Engineer: What surface does this minibinder cover on its target, a hydrogenase maturation protease?

The target sequence is MGCVNGMIKAIGIGNRLMMDDGIAIEILENLKNNLESMGIQVIIGETDFQSCFHQLKEDDFVIILDAAYSGKAAGSIHLYNLEEVITTYGETGFQHDMSIFDLMRLYSNPLRGCLIGIEAAEAGFGCELSEALKGVFNEICLEVERIICEKVRWFSGYVK

The 76-residue starting binder is GRPSPAALIQKAGEAAARRVQTQRELERIMKAWLDYKATGGGRETLIRLVQAQMDVLDKSSFEYKALRGLLRELQA

Modelled complex:
């Protein structure tokens, strides 16, 4: 059996009906053409995390975008190794509802990748971003794109 | 301590189904709310939809808290 090199997949999860909880989806839709031109598969997962999980392959490098709710400055960006997130997510009592991270724990070899969290200002019922995130949206997209490009270079160098 | 892989897989399937159903109901509520904001009508129906969805959501969920905020606004 020969080795097949994985792909880089960028997954946006969240809920467009919950204001800033849709930030990852908005970012990936903004960046989609640029990312695809670099060979990155963009997956707009929204709330269908099971379908997103089934699109992943063992050799993939997976970049997950999601809103963060940690009390830091709105629009700030947090970067975590995916293994770190998977290890801690279910052990701290966050299991009231299943997530893509819960499914990722079922792999005997965890998927490689990272989580990019974007600090939300507001997550209420609404189909638009908060005014705070709207005001810095382009800046967030540029920084997220920069981070993703850095991961592409890393992944390309690793597999060489 | 850890749940079995089979229990996790079953729980994941149930959670995914609940999220799909929740999203459909949130879309109904969003449409009703936009209609209410545009016309001023349908407030009572909107309140009923919001309360019904809150009754089946986990109280710690973002969706529950967001709908609770909307409900308070509608009843103010």
């Amino acid at each position: 059996m020969g080795c097949v090199n994985g792909m880089i997949k960028a997954i946006g999860i969240g809920n467009r009906l919950m204001m800033d909880d849709g930030i990852a989806i908005e970012i990936l839709e903004n960046l989609k053409n640029n990312l695809e031109s670099m060979g990155i598969q963009v997956i707009i997962g929204e709330t269908d995390f099971q379908s997103c999980f089934h699109q992943l392959k063992e050799d993939d490098f997976v970049i997950i975008l999601d809103a963060a709710y940690s009390g830091k400055a709105a629009g700030s960006i947090h970067l975590y190794n995916l293994e770190e997130v998977i290890t801690t997510y279910g052990e701290t009592g966050f299991q009231h509802d299943m997530s893509i991270f819960d499914l990722m724990r079922l792999y005997s070899n965890p998927l490689r990748g990272c989580l990019i969290g974007i600090e939300a200002a507001e997550a209420g019922f609404g189909c638009e971003l908060s005014e705070a995130l709207k005001g810095v949206f382009n800046e967030i997209c540029l920084e997220v794109e920069r981070i993703i490009c850095e991961k592409v270079r890393w992944f390309s160098g690793y597999v060489k | 301590g850890r749940p079995s892989p089979a229990a996790l897989i079953q729980k994941a399937g149930e959670a995914a189904a609940r999220r799909v159903q929740t999203q459909r109901e949130l879309e109904r509520i969003m449409k009703a709310w936009l209609d209410y904001k545009a016309t001023g009508g349908g407030r009572e129906t909107l309140i009923r939809l919001v309360q019904a969805q809150m009754d089946v959501l986990d109280k710690s969920s973002f969706e529950y808290k967001a709908l609770r905020g909307l409900l308070r606004e509608l009843q103010a």

Analyst: Binder helix 1 runs from a patch around target Phe49, Met98 and Leu106 to the loops carrying target Met18 and Phe125, where helix 3 joins it. All structures and outcomes here are computed, not measured. Each candidate is compared with the parent sequence, the best binder so far, and only improvements carry forward.

Engineer: True or false: mutating binder Gln23 to Asn, Met30 to Leu and Asp58 to His strengthens binding.

Analyst: False; predicted binding is far weaker, with no reliable complex. In the parent, Gln23 hydrogen-bonds to target Asn15, and Met30 lies against target Leu17 and the Phe125 loop. Shorter replacements may not reach. Asp58 is peripheral.

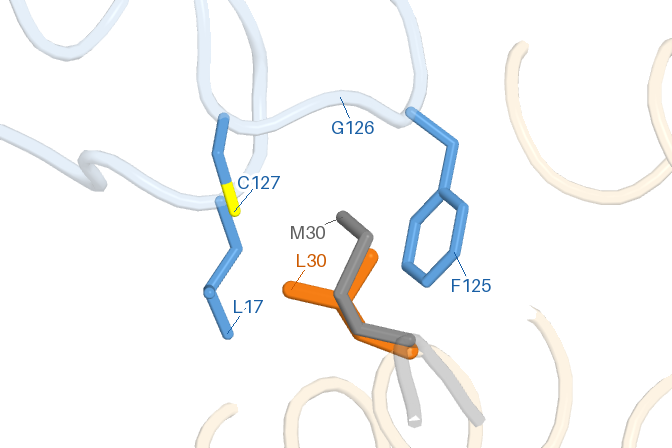
Met30 to Leu beside target Leu17, Phe125, Gly126 and Cys127, with the old side chain gray, the new orange and target residues blue. Dashes in these pictures mark polar contacts in a single prediction; the text goes by what most predictions agree on, which may be fewer bonds.

Engineer: Leu8 to Trp with Ile29 to Ala would impair recognition. True?

Analyst: True, predicted recognition suffers badly, and no dependable pose emerges. Leu8 normally meets target Leu106, and Ile29 meets target Phe125. Tryptophan may crowd one end of the interface while alanine leaves a gap at the other.

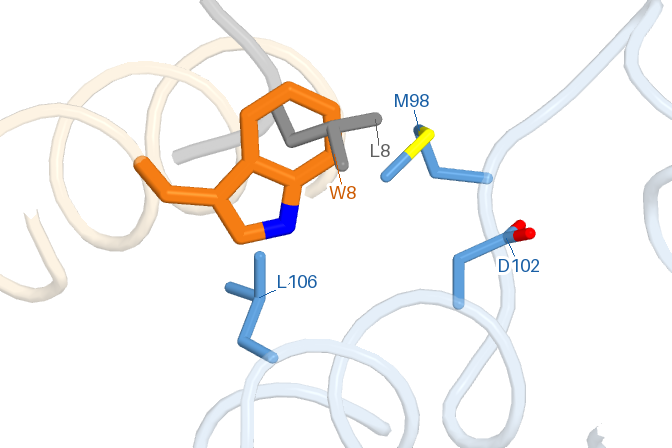
Leu8 to Trp, overlaid on the parent's pose, near target Met98, Asp102 and Leu106.

Engineer: Ala16 to Ile, Arg19 to Ile and Met30 to Gln: gain, loss or wash?

Analyst: A large predicted loss. Both isoleucines still touch target Phe49, but position 19 loses its salt bridge to target Asp97. Gln30 gives up target Phe125 and Gly126, plausibly because an amide suits that surface less than methionine's nonpolar chain.

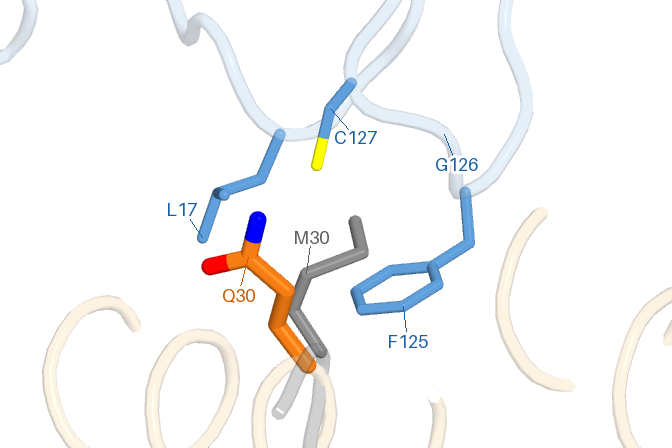
Met30 to Gln with target Leu17, Phe125, Gly126 and Cys127.

Engineer: Predict how Leu8 to Arg, Gln23 to Met and Ser60 to Leu affect complex formation.

Analyst: It is predicted to be strongly disfavoured, with no settled pose. Arginine would put charge beside target Leu106, and methionine lacks the amide that bonds to target Asn15. Ser60, in a loop, has no stable contact to lose.

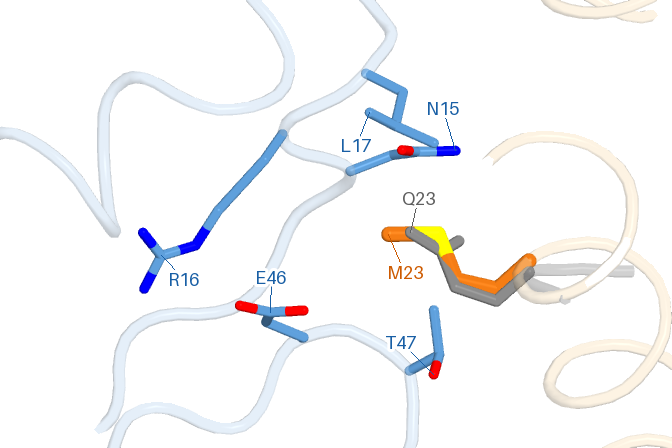
Gln23 to Met near target Asn15, Leu17 and Thr47.

Engineer: How would Ile9 to Asn, Ile29 to Asp and Leu67 to Gln change engagement?

Analyst: Predicted engagement weakens sharply, leaving no credible complex. Ile9 covers target Leu106, while Ile29 and Leu67 cover target Phe125. Polar replacements probably pay for shedding water without finding hydrogen-bond partners.

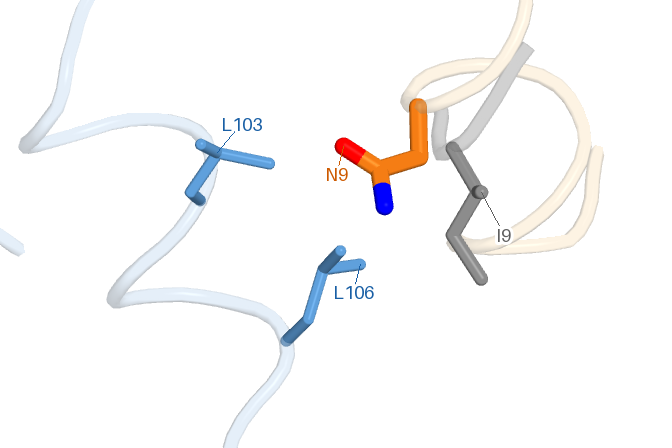
Ile9 to Asn, overlaid on the parent's pose, near target Leu103 and Leu106.

Engineer: What consequence do Gly1 to Ser, Thr45 to Ser and Phe62 to Met have?

Analyst: Predicted binding becomes stronger, and this becomes the parent sequence. On helix 3, Phe62 only grazes target Tyr69, whereas Met62 nestles among target Met18, Asp21, Tyr69 and Ala123. A flexible chain may fit where a rigid ring cannot. Neither serine makes steady contact, so methionine is the likeliest contributor, though it isn't tested alone.

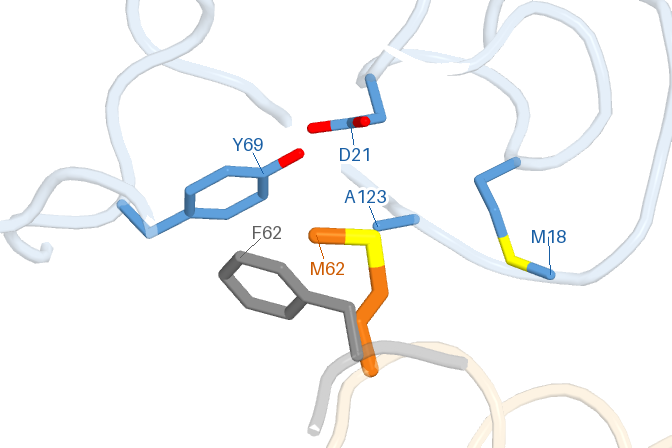
Phe62 to Met among target Met18, Asp21, Tyr69 and Ala123.

Engineer: True or false: Pro3 to Leu with Glu63 to Pro strengthens binding.

Analyst: False; predicted binding is essentially unchanged, so the parent stays. Position 3 has no lasting target contact either way. Pro63 mostly withdraws from target Met18, and binder Ala16 leaves target Gln50, suggesting some slack at both spots.

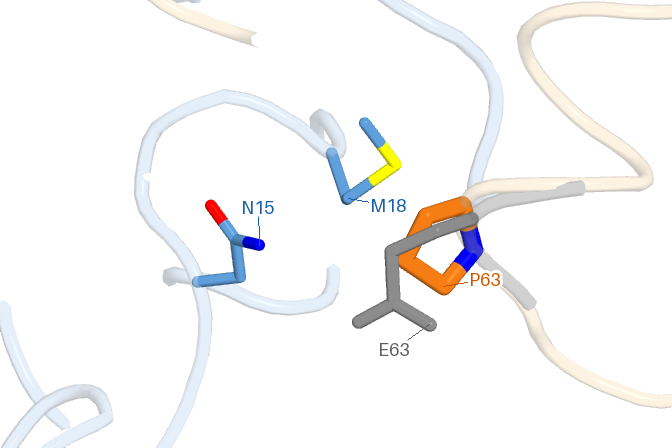
Glu63 to Pro near target Asn15 and Met18.

Engineer: Would Val20 to Ala with Glu27 to Arg impair recognition?

Analyst: No, predicted recognition improves, and both mutations join the parent sequence. Their own contacts don't explain it: position 20 makes none consistently, and position 27 only brushes target Leu17 before and after. The effect may be indirect, since binder Arg18 gains a salt bridge to target Asp97 and binder Gln23 now rests on target Thr47.

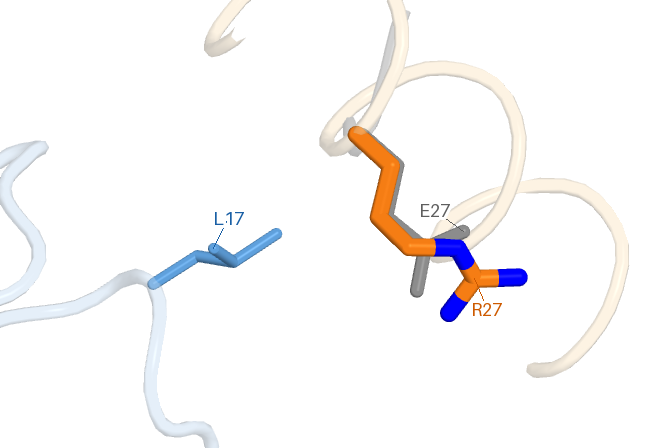
Glu27 to Arg beside target Leu17.

Engineer: Quick check on Ala15 to Gly, Met30 to Glu and Glu63 to Asp: gain, loss or wash?

Analyst: A heavy predicted loss, without a trustworthy pose. Glycine removes the methyl facing target Phe49 and Met98 and may loosen helix 1. Glu30 would bring charge against target Leu17 and Phe125, and Asp63 shortens the chain beside target Met18.

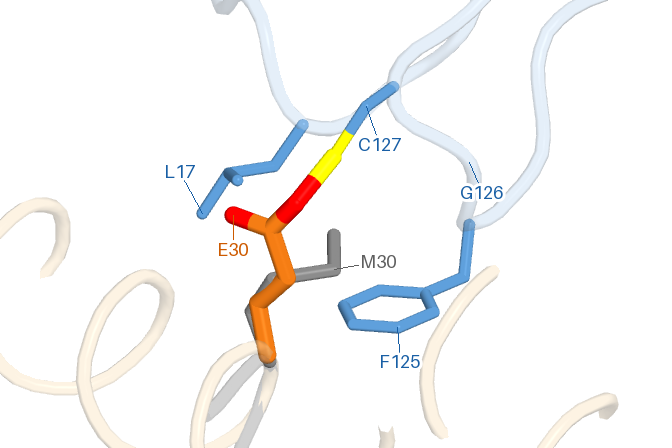
Met30 to Glu with target Leu17, Phe125, Gly126 and Cys127.

Engineer: What do you predict for complex formation with Gly13 to Pro and Ala16 to Tyr?

Analyst: It is strongly disfavoured in the model, and the binder shifts. Tyr16 trades target Phe49 for Asp48, while binder Leu8, Ala12 and Ala15 lose hydrophobic contacts. The ring may be too large here. Position 13 still just skims target Gln50, but proline could distort the helix.

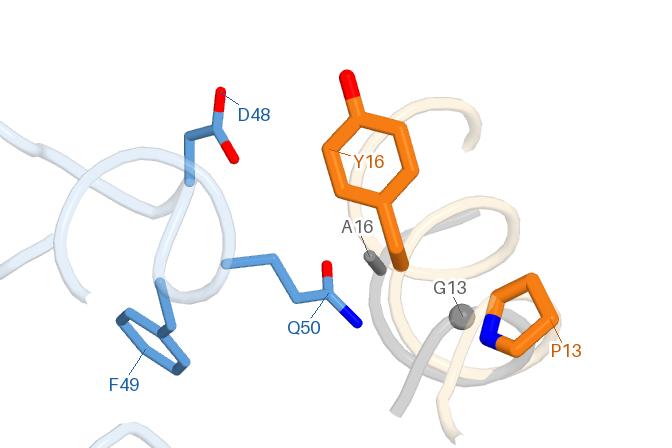
Ala16 to Tyr and Gly13 to Pro near target Asp48, Phe49 and Gln50.

Engineer: How would Ala12 to Asn and Ala15 to Lys change engagement?

Analyst: They weaken predicted engagement. Asn12 hydrogen-bonds to target Ser99 and Lys15 pairs with target Asp97, but the alanines' contacts with target Leu103, Phe49 and Met98 disappear, as does binder Arg18's salt bridge. New polar bonds apparently don't repay the lost close fit.

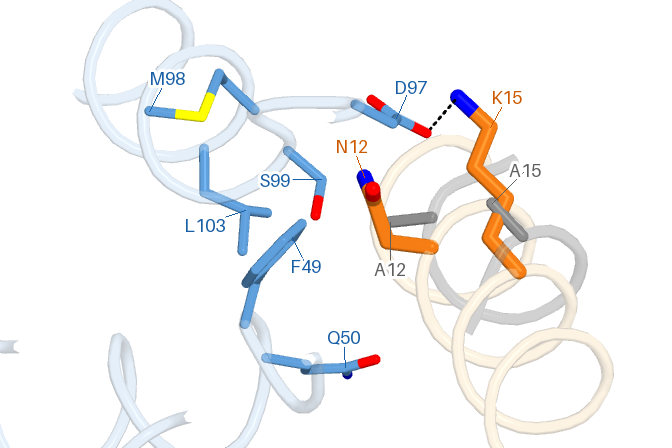
Ala12 to Asn and Ala15 to Lys near target Phe49, Asp97, Met98, Ser99 and Leu103.

Engineer: What do Pro5 to Arg, Leu26 to Arg and Arg27 to Gln do to binding?

Analyst: Predicted binding becomes much weaker, and the pose moves. Arg26 abandons target Met18 and Phe125 to hydrogen-bond with target Thr47, suggesting charge fits poorly in leucine's place. Arg5 bonds to the backbone of target Leu106, and Gln27 merely grazes target Glu46.

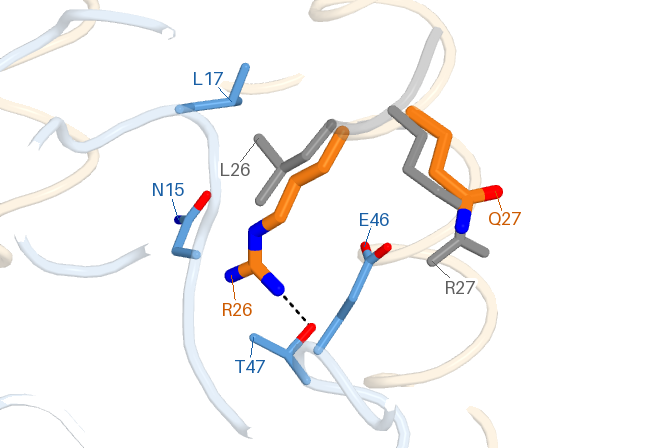
Leu26 to Arg and Arg27 to Gln, with the parent overlaid on the new pose, near target Asn15, Leu17, Glu46 and Thr47.

Engineer: True or false: Arg19 to Tyr with Leu67 to Gln strengthens binding.

Analyst: False; predicted binding gets weaker. Tyr19 keeps arginine's contact with target Phe49 and its hydrogen bond to the target Met98 backbone, but lacks the charge to pair with target Asp97. Gln67 nearly lets go of target Phe125. Either loss could matter.

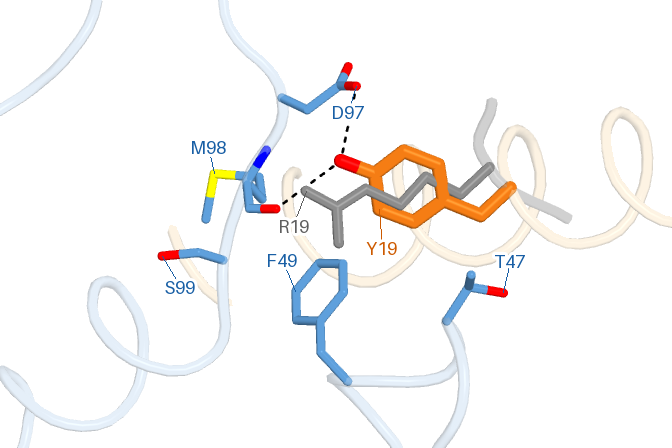
Arg19 to Tyr near target Phe49, Asp97 and Met98.

Engineer: Ala16 to Gly with Gln23 to Arg would impair recognition. True?

Analyst: True, severely so in the prediction, which yields no convincing complex. Glycine removes the methyl against target Phe49 and Gln50. Arginine may be too long for glutamine's place between target Asn15 and Thr47.

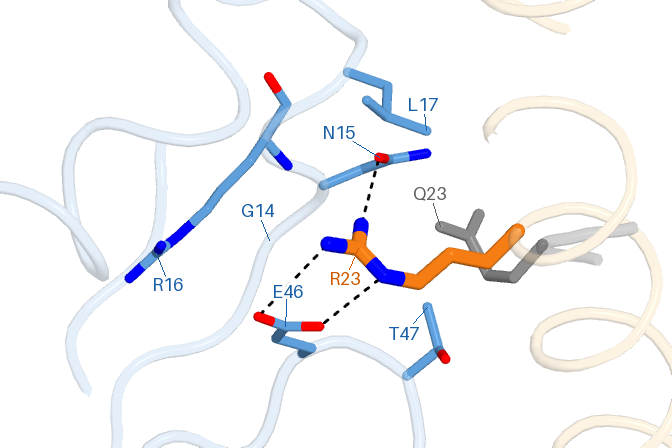
Gln23 to Arg near target Asn15, Leu17 and Thr47.

Engineer: Gain, loss or wash for Leu8 to Trp, Met30 to Asn and Ala66 to Ile?

Analyst: A large predicted loss, with no reliable placement. Tryptophan may overfill Leu8's spot on target Met98, Asp102 and Leu106, and asparagine probably cannot span Met30's site. Ala66 sits against target Met18, Gly124 and Phe125, where a branched chain may clash.

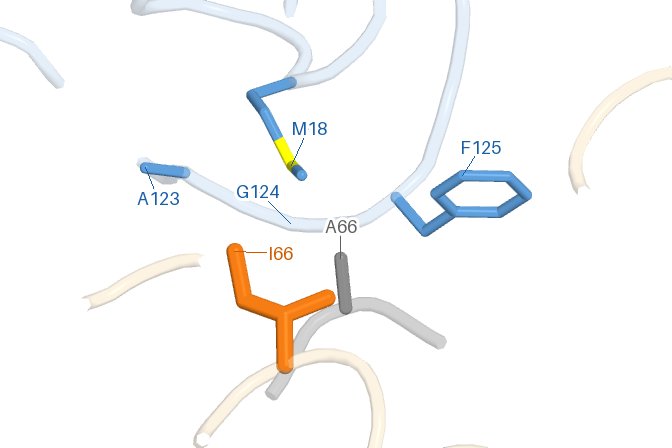
Ala66 to Ile beside target Met18, Ala123, Gly124 and Phe125.

Engineer: Predict complex formation for Ala15 to Gly, Ala66 to Glu and Leu67 to Phe.

Analyst: It is predicted to be heavily disfavoured, and the pose is unresolved. Gly15 loses its side chain beside target Phe49, while both helix 3 mutations add bulk around target Phe125. Glutamate would probably bury a charge too.

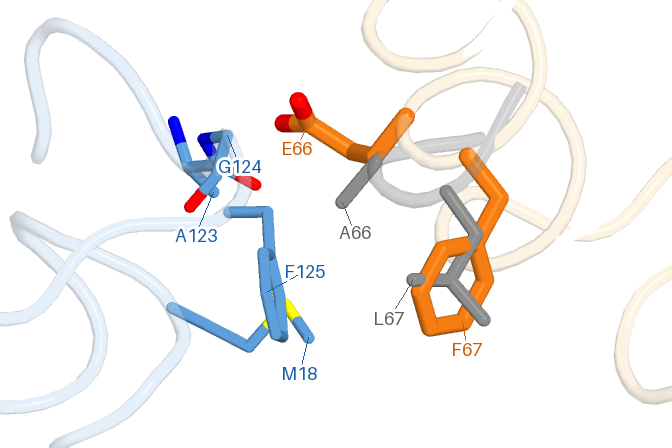
Ala66 to Glu and Leu67 to Phe, overlaid on the parent's pose, near target Met18, Gly124 and Phe125.

Engineer: How would Ala12 to Tyr, Ala15 to Tyr and Arg19 to Gln alter engagement?

Analyst: Predicted engagement weakens. Both tyrosines reach target Ser99, and Tyr12 keeps target Leu103, but Tyr15 leaves target Phe49 and Met98. Neither Gln19 nor binder Arg18 pairs with target Asp97. The rings may prop the helix away.

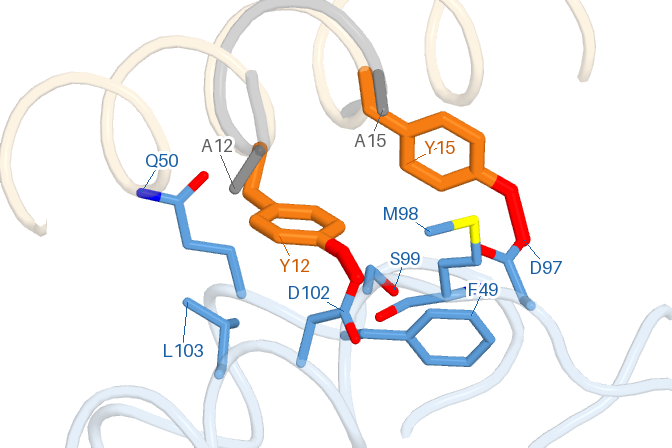
Ala12 to Tyr and Ala15 to Tyr near target Phe49, Met98, Ser99 and Leu103.

Engineer: What follows from Met62 to Ser with Glu63 to Phe?

Analyst: Predicted binding becomes far weaker, with no well-defined complex. Serine is probably too short to fill methionine's niche by target Tyr69 and Ala123. Position 63 tolerates proline, but phenylalanine could crowd target Met18.

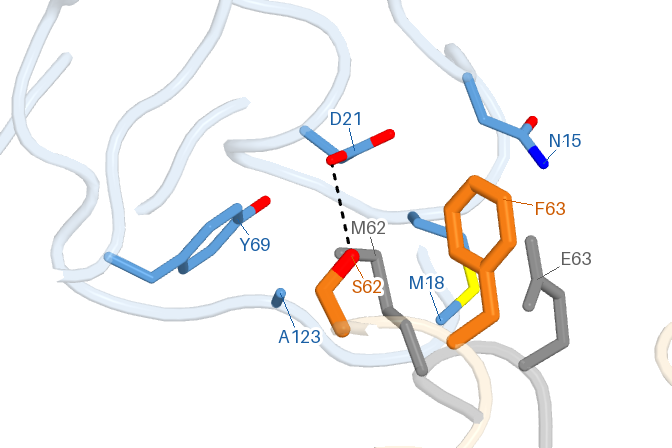
Met62 to Ser and Glu63 to Phe near target Met18, Asp21, Tyr69 and Ala123.

Engineer: True or false: Ala16 to His, Arg27 to Leu and Met30 to Phe strengthen binding.

Analyst: False; predicted binding falls steeply. His16 loses target Phe49, and Phe30 loses target Gly126 while keeping methionine's other partners. Leu27 remains marginal. Shape, beyond hydrophobicity, seems to matter at positions 16 and 30.

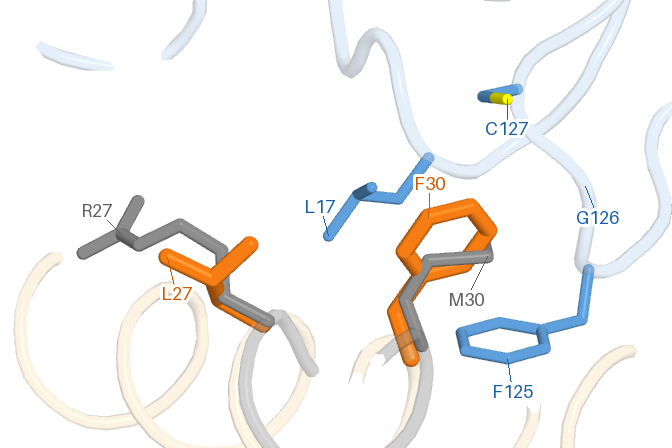
Met30 to Phe and Arg27 to Leu near target Leu17, Phe125, Gly126 and Cys127.

Engineer: Which design comes out best overall?

Analyst: The one combining Gly1 to Ser, Val20 to Ala, Glu27 to Arg, Thr45 to Ser and Phe62 to Met. It is predicted to bind far better than the start, with a confidently modelled interface.

Its sequence is SRPSPAALIQKAGEAAARRAQTQRELRRIMKAWLDYKATGGGRESLIRLVQAQMDVLDKSSMEYKALRGLLRELQA

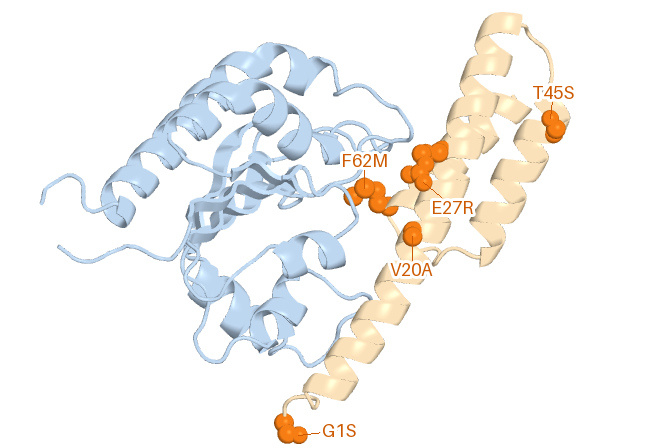
The whole final complex, target pale blue and binder pale orange, with side chains that differ from the start as orange spheres.

Engineer: So what does this target want from a binder?

Analyst: The predictions favor hydrophobic cover for target Phe125, from binder Leu26, Ile29, Met30, Trp33, Leu67 and Leu70, and for target Leu106, from binder Leu8 and Ile9. They favor flexible methionines at binder positions 30 and 62, and alanines at 12, 15, 16 and 66, where the helices approach closely. On the polar side, they favor binder Arg18 and Arg19 facing target Asp97, and binder Gln23 bonding to target Asn15.

Because mutations come in groups, each preference is an inference. Still, the predictions argue against bulk at the alanine sites, glycine at 15 or 16, polar groups on the hydrophobic patches, and trading snug nonpolar contacts for extra hydrogen bonds.